Mutational analysis of a minibinder against a Planctomycetota VOC family protein

The surface covered by the binder comprised a helix, a strand and the connecting loop of a VOC family protein from Planctomycetota. It presented acidic side chains and accessible backbone groups around a nonpolar methionine and isoleucine. All structures and outcomes described here were computed, and none was measured.

Target sequence: MATPLESSELPPVDPHSPLDVIHHVAIAVSNVAKAVDWYMKHFRCDIEYQDETWALLEFGNTRLALVIPDQHPPHIGFIHPQAEAFGELKVHRDGTRSCYVADPAGNAVEVLAPIGT

Starting 73-residue minibinder: SRVKRLVEALLRRLEENRGLSNAEVVRMAEELMRKVPEDELVNRYLRYIVKMLKAGKGNIEDAIDFVRRAAAQ

The two are predicted to dock like this:
């Protein structure tokens, strides 16, 4: 569930750091396996992870997550070097650490700690 | 097609031999992967099967599910 975030509580952006990374886009599906099969048939992508409530497909430039919305909200995931400043990080089944916030328009944003280190 | 027949043969072997270990299933999957081009749809499923089983995050029933789905494509 996305948490509204007060902008005054975030560290300033470092103008000298590399651009941040969009890690994945997550869209709602009604059946994970069926959706995976549809994307695998029609797009050149690989399965990075799959279980009953979600899957992650690797593409050339980012990842597409397929989520059952009552388990996982549709969202965009960003890797952020100070992800913990956005909220308390939770560890997920795939080992990622992240939290959810809402942008000013109410869109769900997942903020992930850097993968692996 | 030749690829479809190979995938269906793998499926039958797995379905008839549910007592196979993960290592044996991986060996069978890798054998099929070598017989078809890397970018074939079936290879993309088989790569995940191999990854999942080597990590200990699945079993032969999961492998059967993925092979069945690949065969249906």

In the starting model, binder helix 3 supplied Leu41, Arg44 and Tyr45 around target Met40, and Arg47, Tyr48 and Lys51 along the target strand from Asp46 to Gln50. Binder helix 4 added Phe66 beside that strand and Arg69 against the target helix, which the binder's terminal Gln73 also reached. Each mutant was built from and compared with the reference, meaning the best design up to that point.

Introduced into the starting design, Y45K and F66M produced a large loss in predicted binding. Binder Tyr45 had hydrogen-bonded to target Asp37 and rested on Met40, while binder Phe66 had covered target Ile47 and Gln50. The mutant could not be placed reliably on the target. Exchanging both rings for flexible chains may have cost shape complementarity, although their separate effects were unresolved.

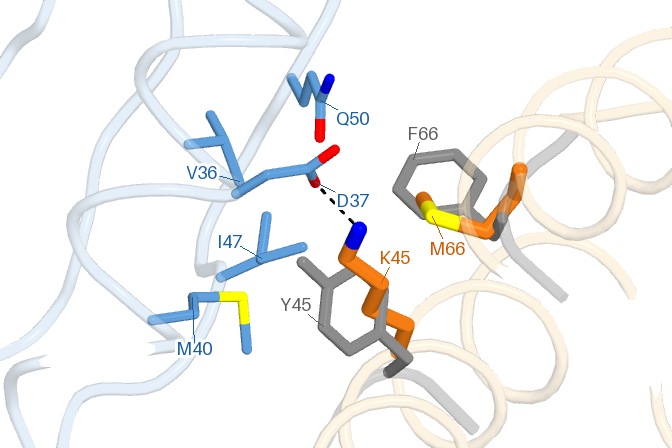
Y45K and F66M near target Asp37, Met40, Ile47 and Gln50, with old side chains in gray, new ones in orange and target residues in blue. In every panel, a dashed line is a polar contact in that particular model; the text follows the consensus of the predictions, so the two can differ.

Following Y48I and R69F, the binder was predicted to bind far less tightly. Binder Tyr48 had lain along target Ile47, Glu48 and Tyr49 and hydrogen-bonded to the Gln50 backbone. Binder Arg69 had leaned on target Ala33 and Asp37, forming a salt bridge with Asp37 and a hydrogen bond with Gln50. Neither new side chain could make those polar interactions, which may explain why no dependable complex emerged.

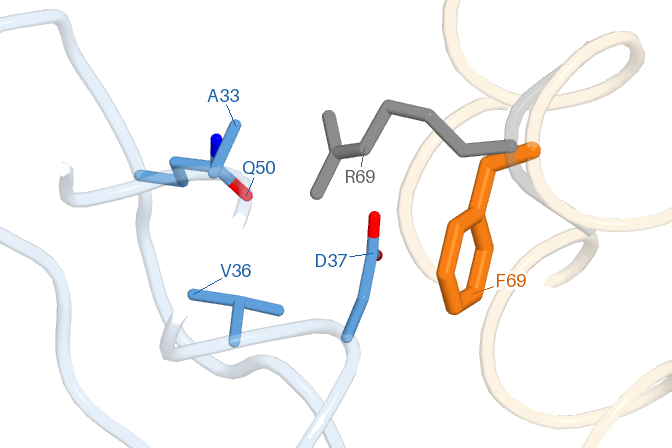
R69F overlaid on the earlier design's pose, near target Ala33, Asp37 and Gln50.

The computed effect of E8R and L41V was that binding became neither stronger nor weaker. Position 8 in binder helix 1 made no persistent target contact with either charge, and Val41 touched target Met40 as leucine had, suggesting that a smaller aliphatic group could serve there. The salt bridge from binder Arg44 to target Asp46 disappeared without evident net cost. Neither mutation was retained.

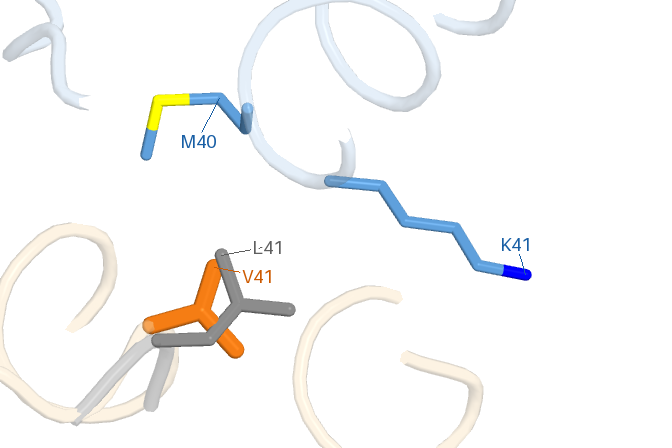
L41V beside target Met40 and Lys41.

Made alone in the reference, Q73N caused a large drop in predicted binding. Binder Gln73 had hydrogen-bonded to the backbone of target Asp37 and lain against Lys41, and the mutant had no well-defined binding mode. Asparagine keeps the amide and is only a methylene shorter, so the original contacts did not readily explain so large an effect.

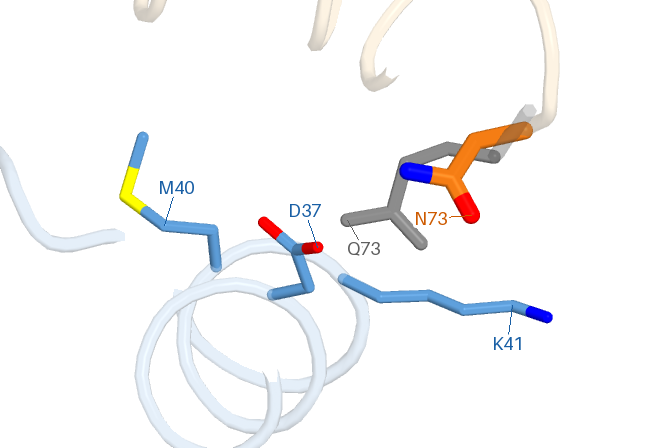
Q73N beside target Asp37, Met40 and Lys41.

With Y45L and Q73S, the binder was expected to hold the target much more weakly. Its position on the target became uncertain. Leucine lacked the hydroxyl that binder Tyr45 had offered to target Asp37, and serine had less reach than Gln73 toward target Asp37 and Lys41. Both replacements of Tyr45 had thus accompanied large losses, consistent with a need for tyrosine, but neither was made alone.

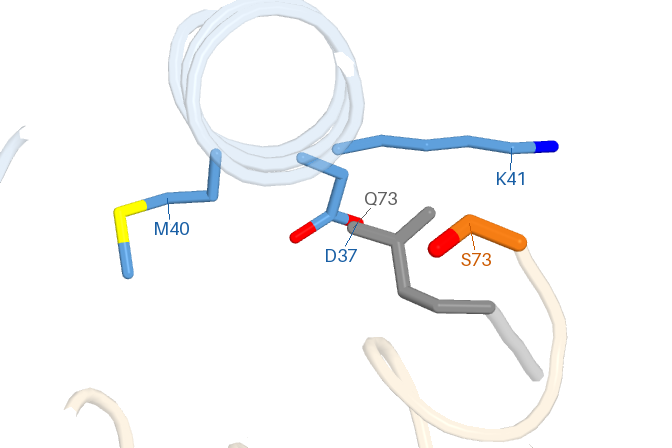
Q73S with target Asp37, Met40 and Lys41.

The predicted effect of V36I was that binding became far weaker. Binder Val36 lay in a loop and had no lasting contact with the target, yet the isoleucine mutant could not be docked with confidence. The contacts offered no explanation, and the starting design remained the reference.

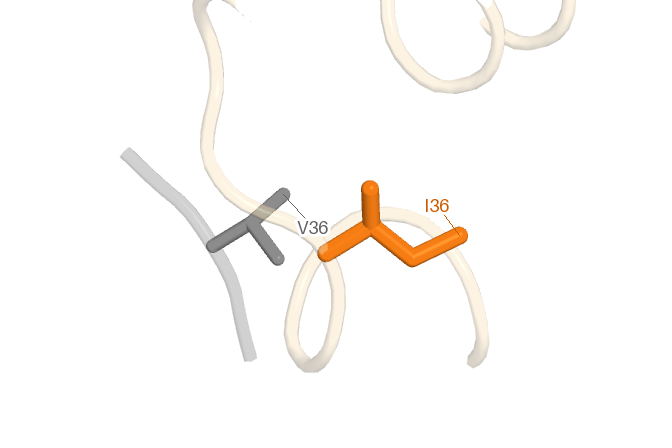
V36I in a binder loop, with no target residue close enough to draw.

Introduced into the reference, R69H produced a large loss in modelled binding. No reliable pose remained to show what histidine might touch. Being shorter than arginine and mostly uncharged, it probably could not both pair with target Asp37 and reach Gln50. This mutant isolated position 69 and suggested that its link between the target helix and strand mattered.

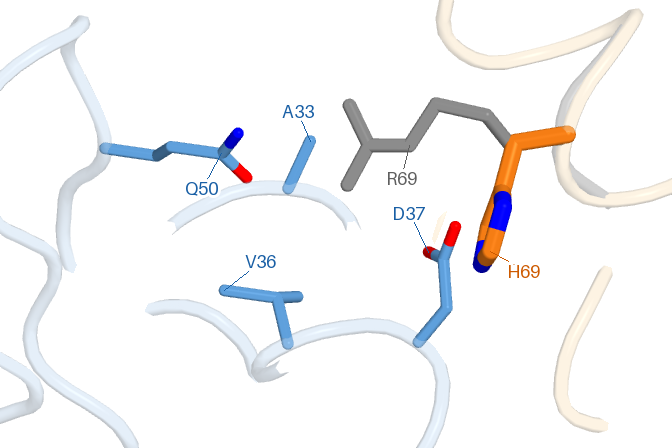
R69H superposed on the earlier design's pose, near target Ala33, Asp37 and Gln50.

Following V26A, the binder was predicted to bind more tightly. Neither valine nor alanine at this position in binder helix 2 engaged the target, but binder Arg69 gained a hydrogen bond to the backbone of target Ala33. The smaller side chain may have let the binder helices settle in a way that positioned Arg69 better. This mutant became the reference.

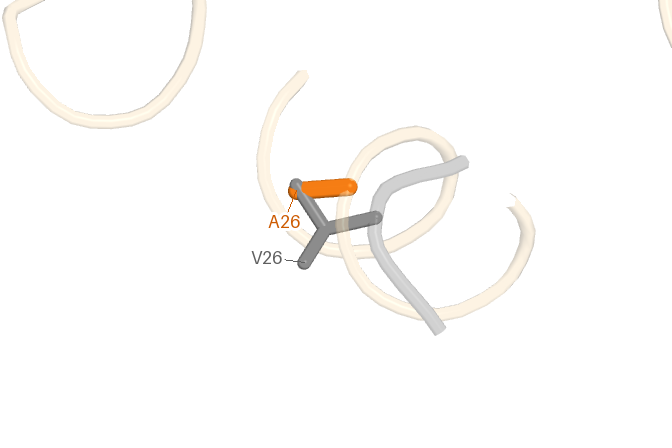
V26A in binder helix 2, with no target residue in drawing range.

The expected effect of V7A and I49V was that binding became stronger. These positions, in binder helices 1 and 3, had no stable target contacts before or after. Both mutations trimmed nonpolar side chains and might have adjusted the binder's own packing, but the contacts did not account for the gain, and neither mutation could be credited alone. Both were carried forward with V26A.

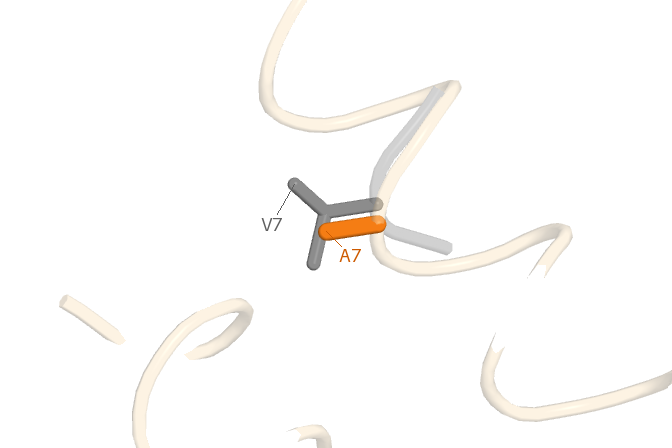
V7A in binder helix 1, with no target residue near enough to show.

Added to this reference, E24Q and Q73N produced no net change in predicted binding. Position 24 in binder helix 2 stayed out of the interface. Binder Asn73 preserved the hydrogen bond to the target Asp37 backbone and the contact with Lys41, and also packed against Asp37. The shorter amide apparently sufficed in this setting, but the mutations were not kept.

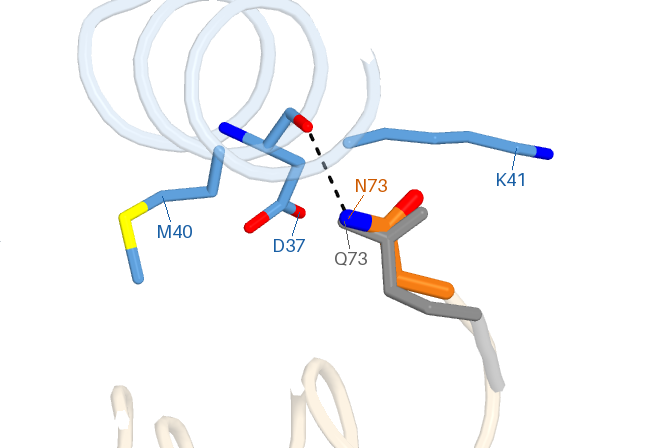
Q73N next to target Asp37, Met40 and Lys41.

Following Q73N alone, the binder was expected to bind about as tightly as the reference. Asn73 made the same contacts with target Asp37 and Lys41 as in the preceding mutant, so E24Q had not been needed to accommodate it. Because Q73N had been severely detrimental in the starting design, its effect appeared to depend on the background, which now included V7A, V26A and I49V. The reference was unchanged.

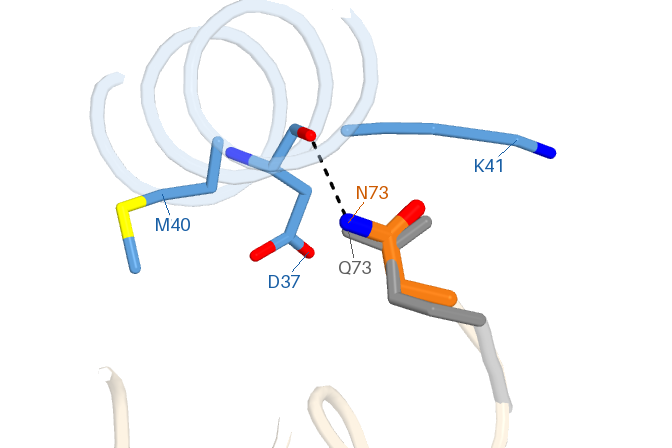
Q73N at the binder terminus, with target Asp37, Met40 and Lys41.

The modelled effect of L41V and K51A was that binding became much weaker. Binder Val41 only grazed target Met40, and Ala51 lost the hydrogen bond that lysine had donated to the target Glu48 backbone. Binder Arg44 also lost its salt bridge with target Asp46, and binder Gln73 let go of target Asp37 and Lys41. The earlier tolerance of L41V cast suspicion on K51A, although that comparison involved a different background.

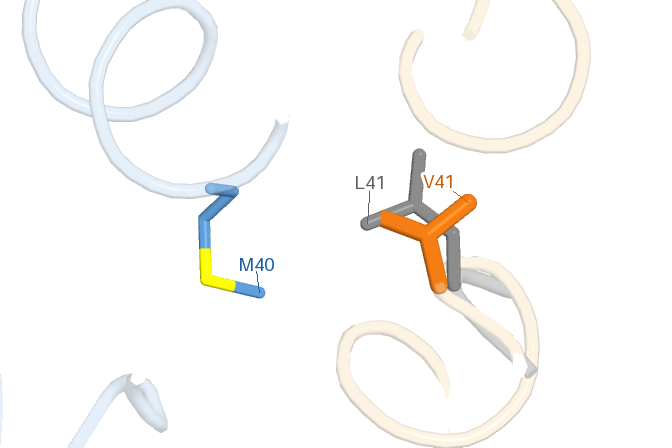
L41V beside target Met40.

Introduced together, A7V, M28L, V49I and V67A produced a large loss in computed binding. None of these binder positions, spread over helices 1 to 4, contacted the target consistently in either design. A7V and V49I reversed the earlier favorable pair, which plausibly contributed, but the effects of M28L and V67A could not be separated from that reversal. The set was discarded.

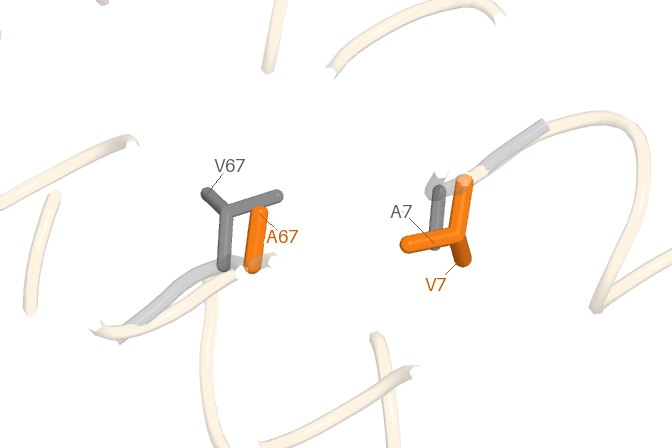
A7V and V67A, with no target residue close enough to draw.

Following M28L, V36I, F66L and Q73N, the binder was predicted to bind more tightly. Binder Asn73 kept the hydrogen bond to the target Asp37 backbone, lay against Asp37 and Lys41, and gained a hydrogen bond from its own backbone to Lys41. Binder Leu66 merely brushed target Gln50, whereas phenylalanine had covered Ile47 and Gln50, so the ring appeared dispensable here. Binder positions 28 and 36 remained outside the interface. The added terminal bond may have helped, but no single mutation could be credited, and V36I had been strongly unfavorable in the starting design. All four passed into the new reference.

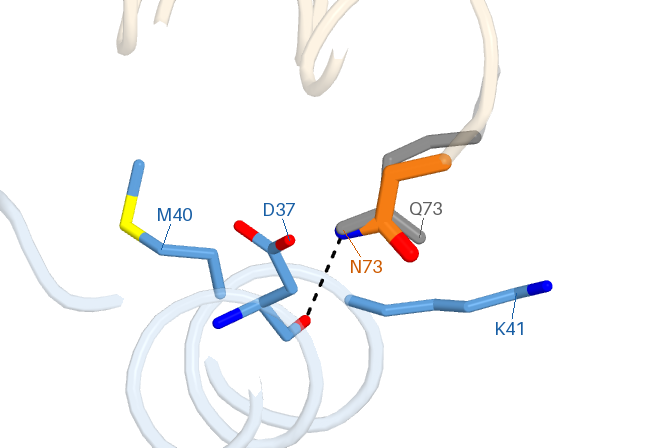
Q73N alongside target Asp37, Met40 and Lys41.

The computed effect of R44Q, Y48K, K51M and R69G was that binding became far weaker. Binder Arg44 had hydrogen-bonded to the backbone of target Met40, Phe43 and Cys45 and paired with Asp46, despite the nearby positive charge of the target's own Arg44. Glutamine offered no charge and fewer hydrogen-bond donors. The other mutations removed the ring lying along the target strand, the amine bonded to the target Glu48 backbone, and the side chain spanning target Ala33, Asp37 and Gln50. No credible pose was obtained, perhaps because so much of the interface was removed at once.

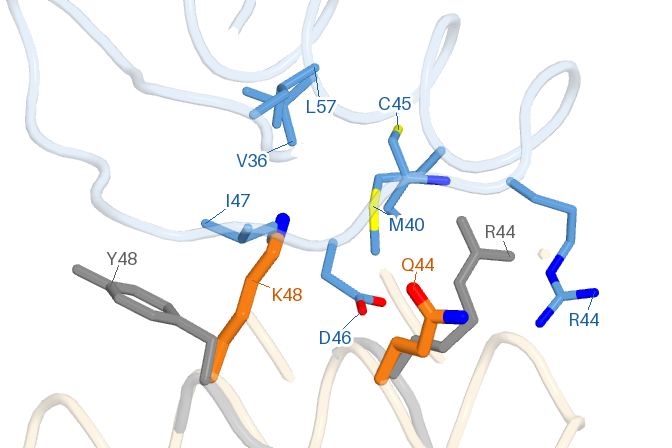
R44Q and Y48K overlaid on the earlier design's pose, near target Met40, Arg44, Cys45, Asp46 and Ile47.

Introduced into the same reference, K51Y and R69F produced a large loss in predicted binding. Aromatic rings replaced the lysine that had reached the target Glu48 backbone and the arginine that had paired with target Asp37, and the binder's placement became unreliable. Loss of Arg69 may have been sufficient, given the R69H result, although K51Y could also have contributed. Neither was retained.

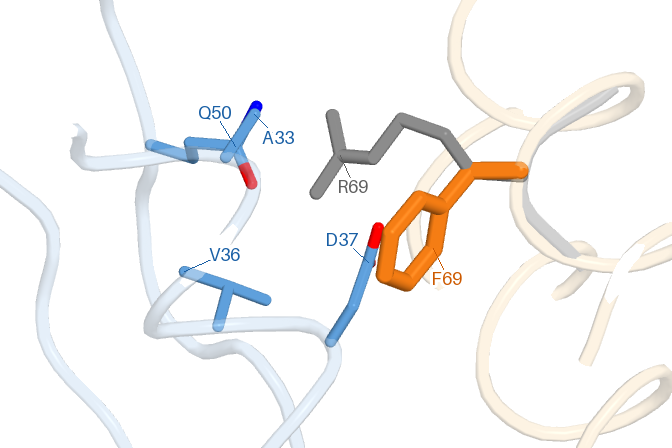
R69F placed on the earlier design's pose, with target Ala33, Val36, Asp37 and Gln50.

The best design overall was the mutant that added M28L, V36I, F66L and Q73N to V7A, V26A and I49V. Its predicted binding was far better than that of the starting design, and its interface was modelled with confidence.

Final sequence: SRVKRLAEALLRRLEENRGLSNAEVARLAEELMRKIPEDELVNRYLRYVVKMLKAGKGNIEDAIDLVRRAAAN

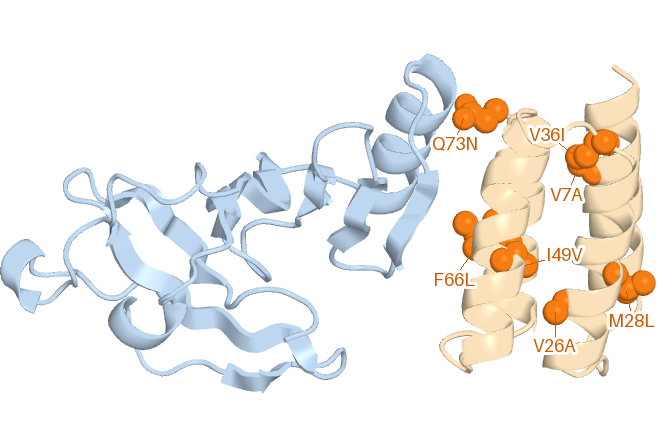
The final complex, with the target in pale blue, the binder in pale orange and side chains that differ from the start as orange spheres.

Taken together, the predictions favored a binder that met the target's acidic groups and backbone with long basic side chains and covered its nonpolar patch with tyrosines. Binder Arg69, spanning target Ala33, Asp37 and Gln50, had the clearest support. Binder Tyr45 against target Asp37, Met40 and Ile47, binder Tyr48 and Lys51 along the strand, and binder Arg44 at the target loop were supported only by combined mutations. Binder Arg47 paired with target Asp46 but was never varied. Position 41 suited an aliphatic side chain against target Met40, with leucine keeping contact more consistently than valine, and position 73 suited an amide near target Asp37 and Lys41.

The predictions disfavored histidine at position 69, and likewise every combination that removed Arg44, Tyr45, Tyr48, Lys51 or Arg69 from the binder. They favored keeping those residues while placing smaller nonpolar side chains at positions 7, 26 and 49, outside the interface. Conservative mutations such as V36I and Q73N fared differently in different backgrounds, so their predicted effects could not be assumed to transfer between designs.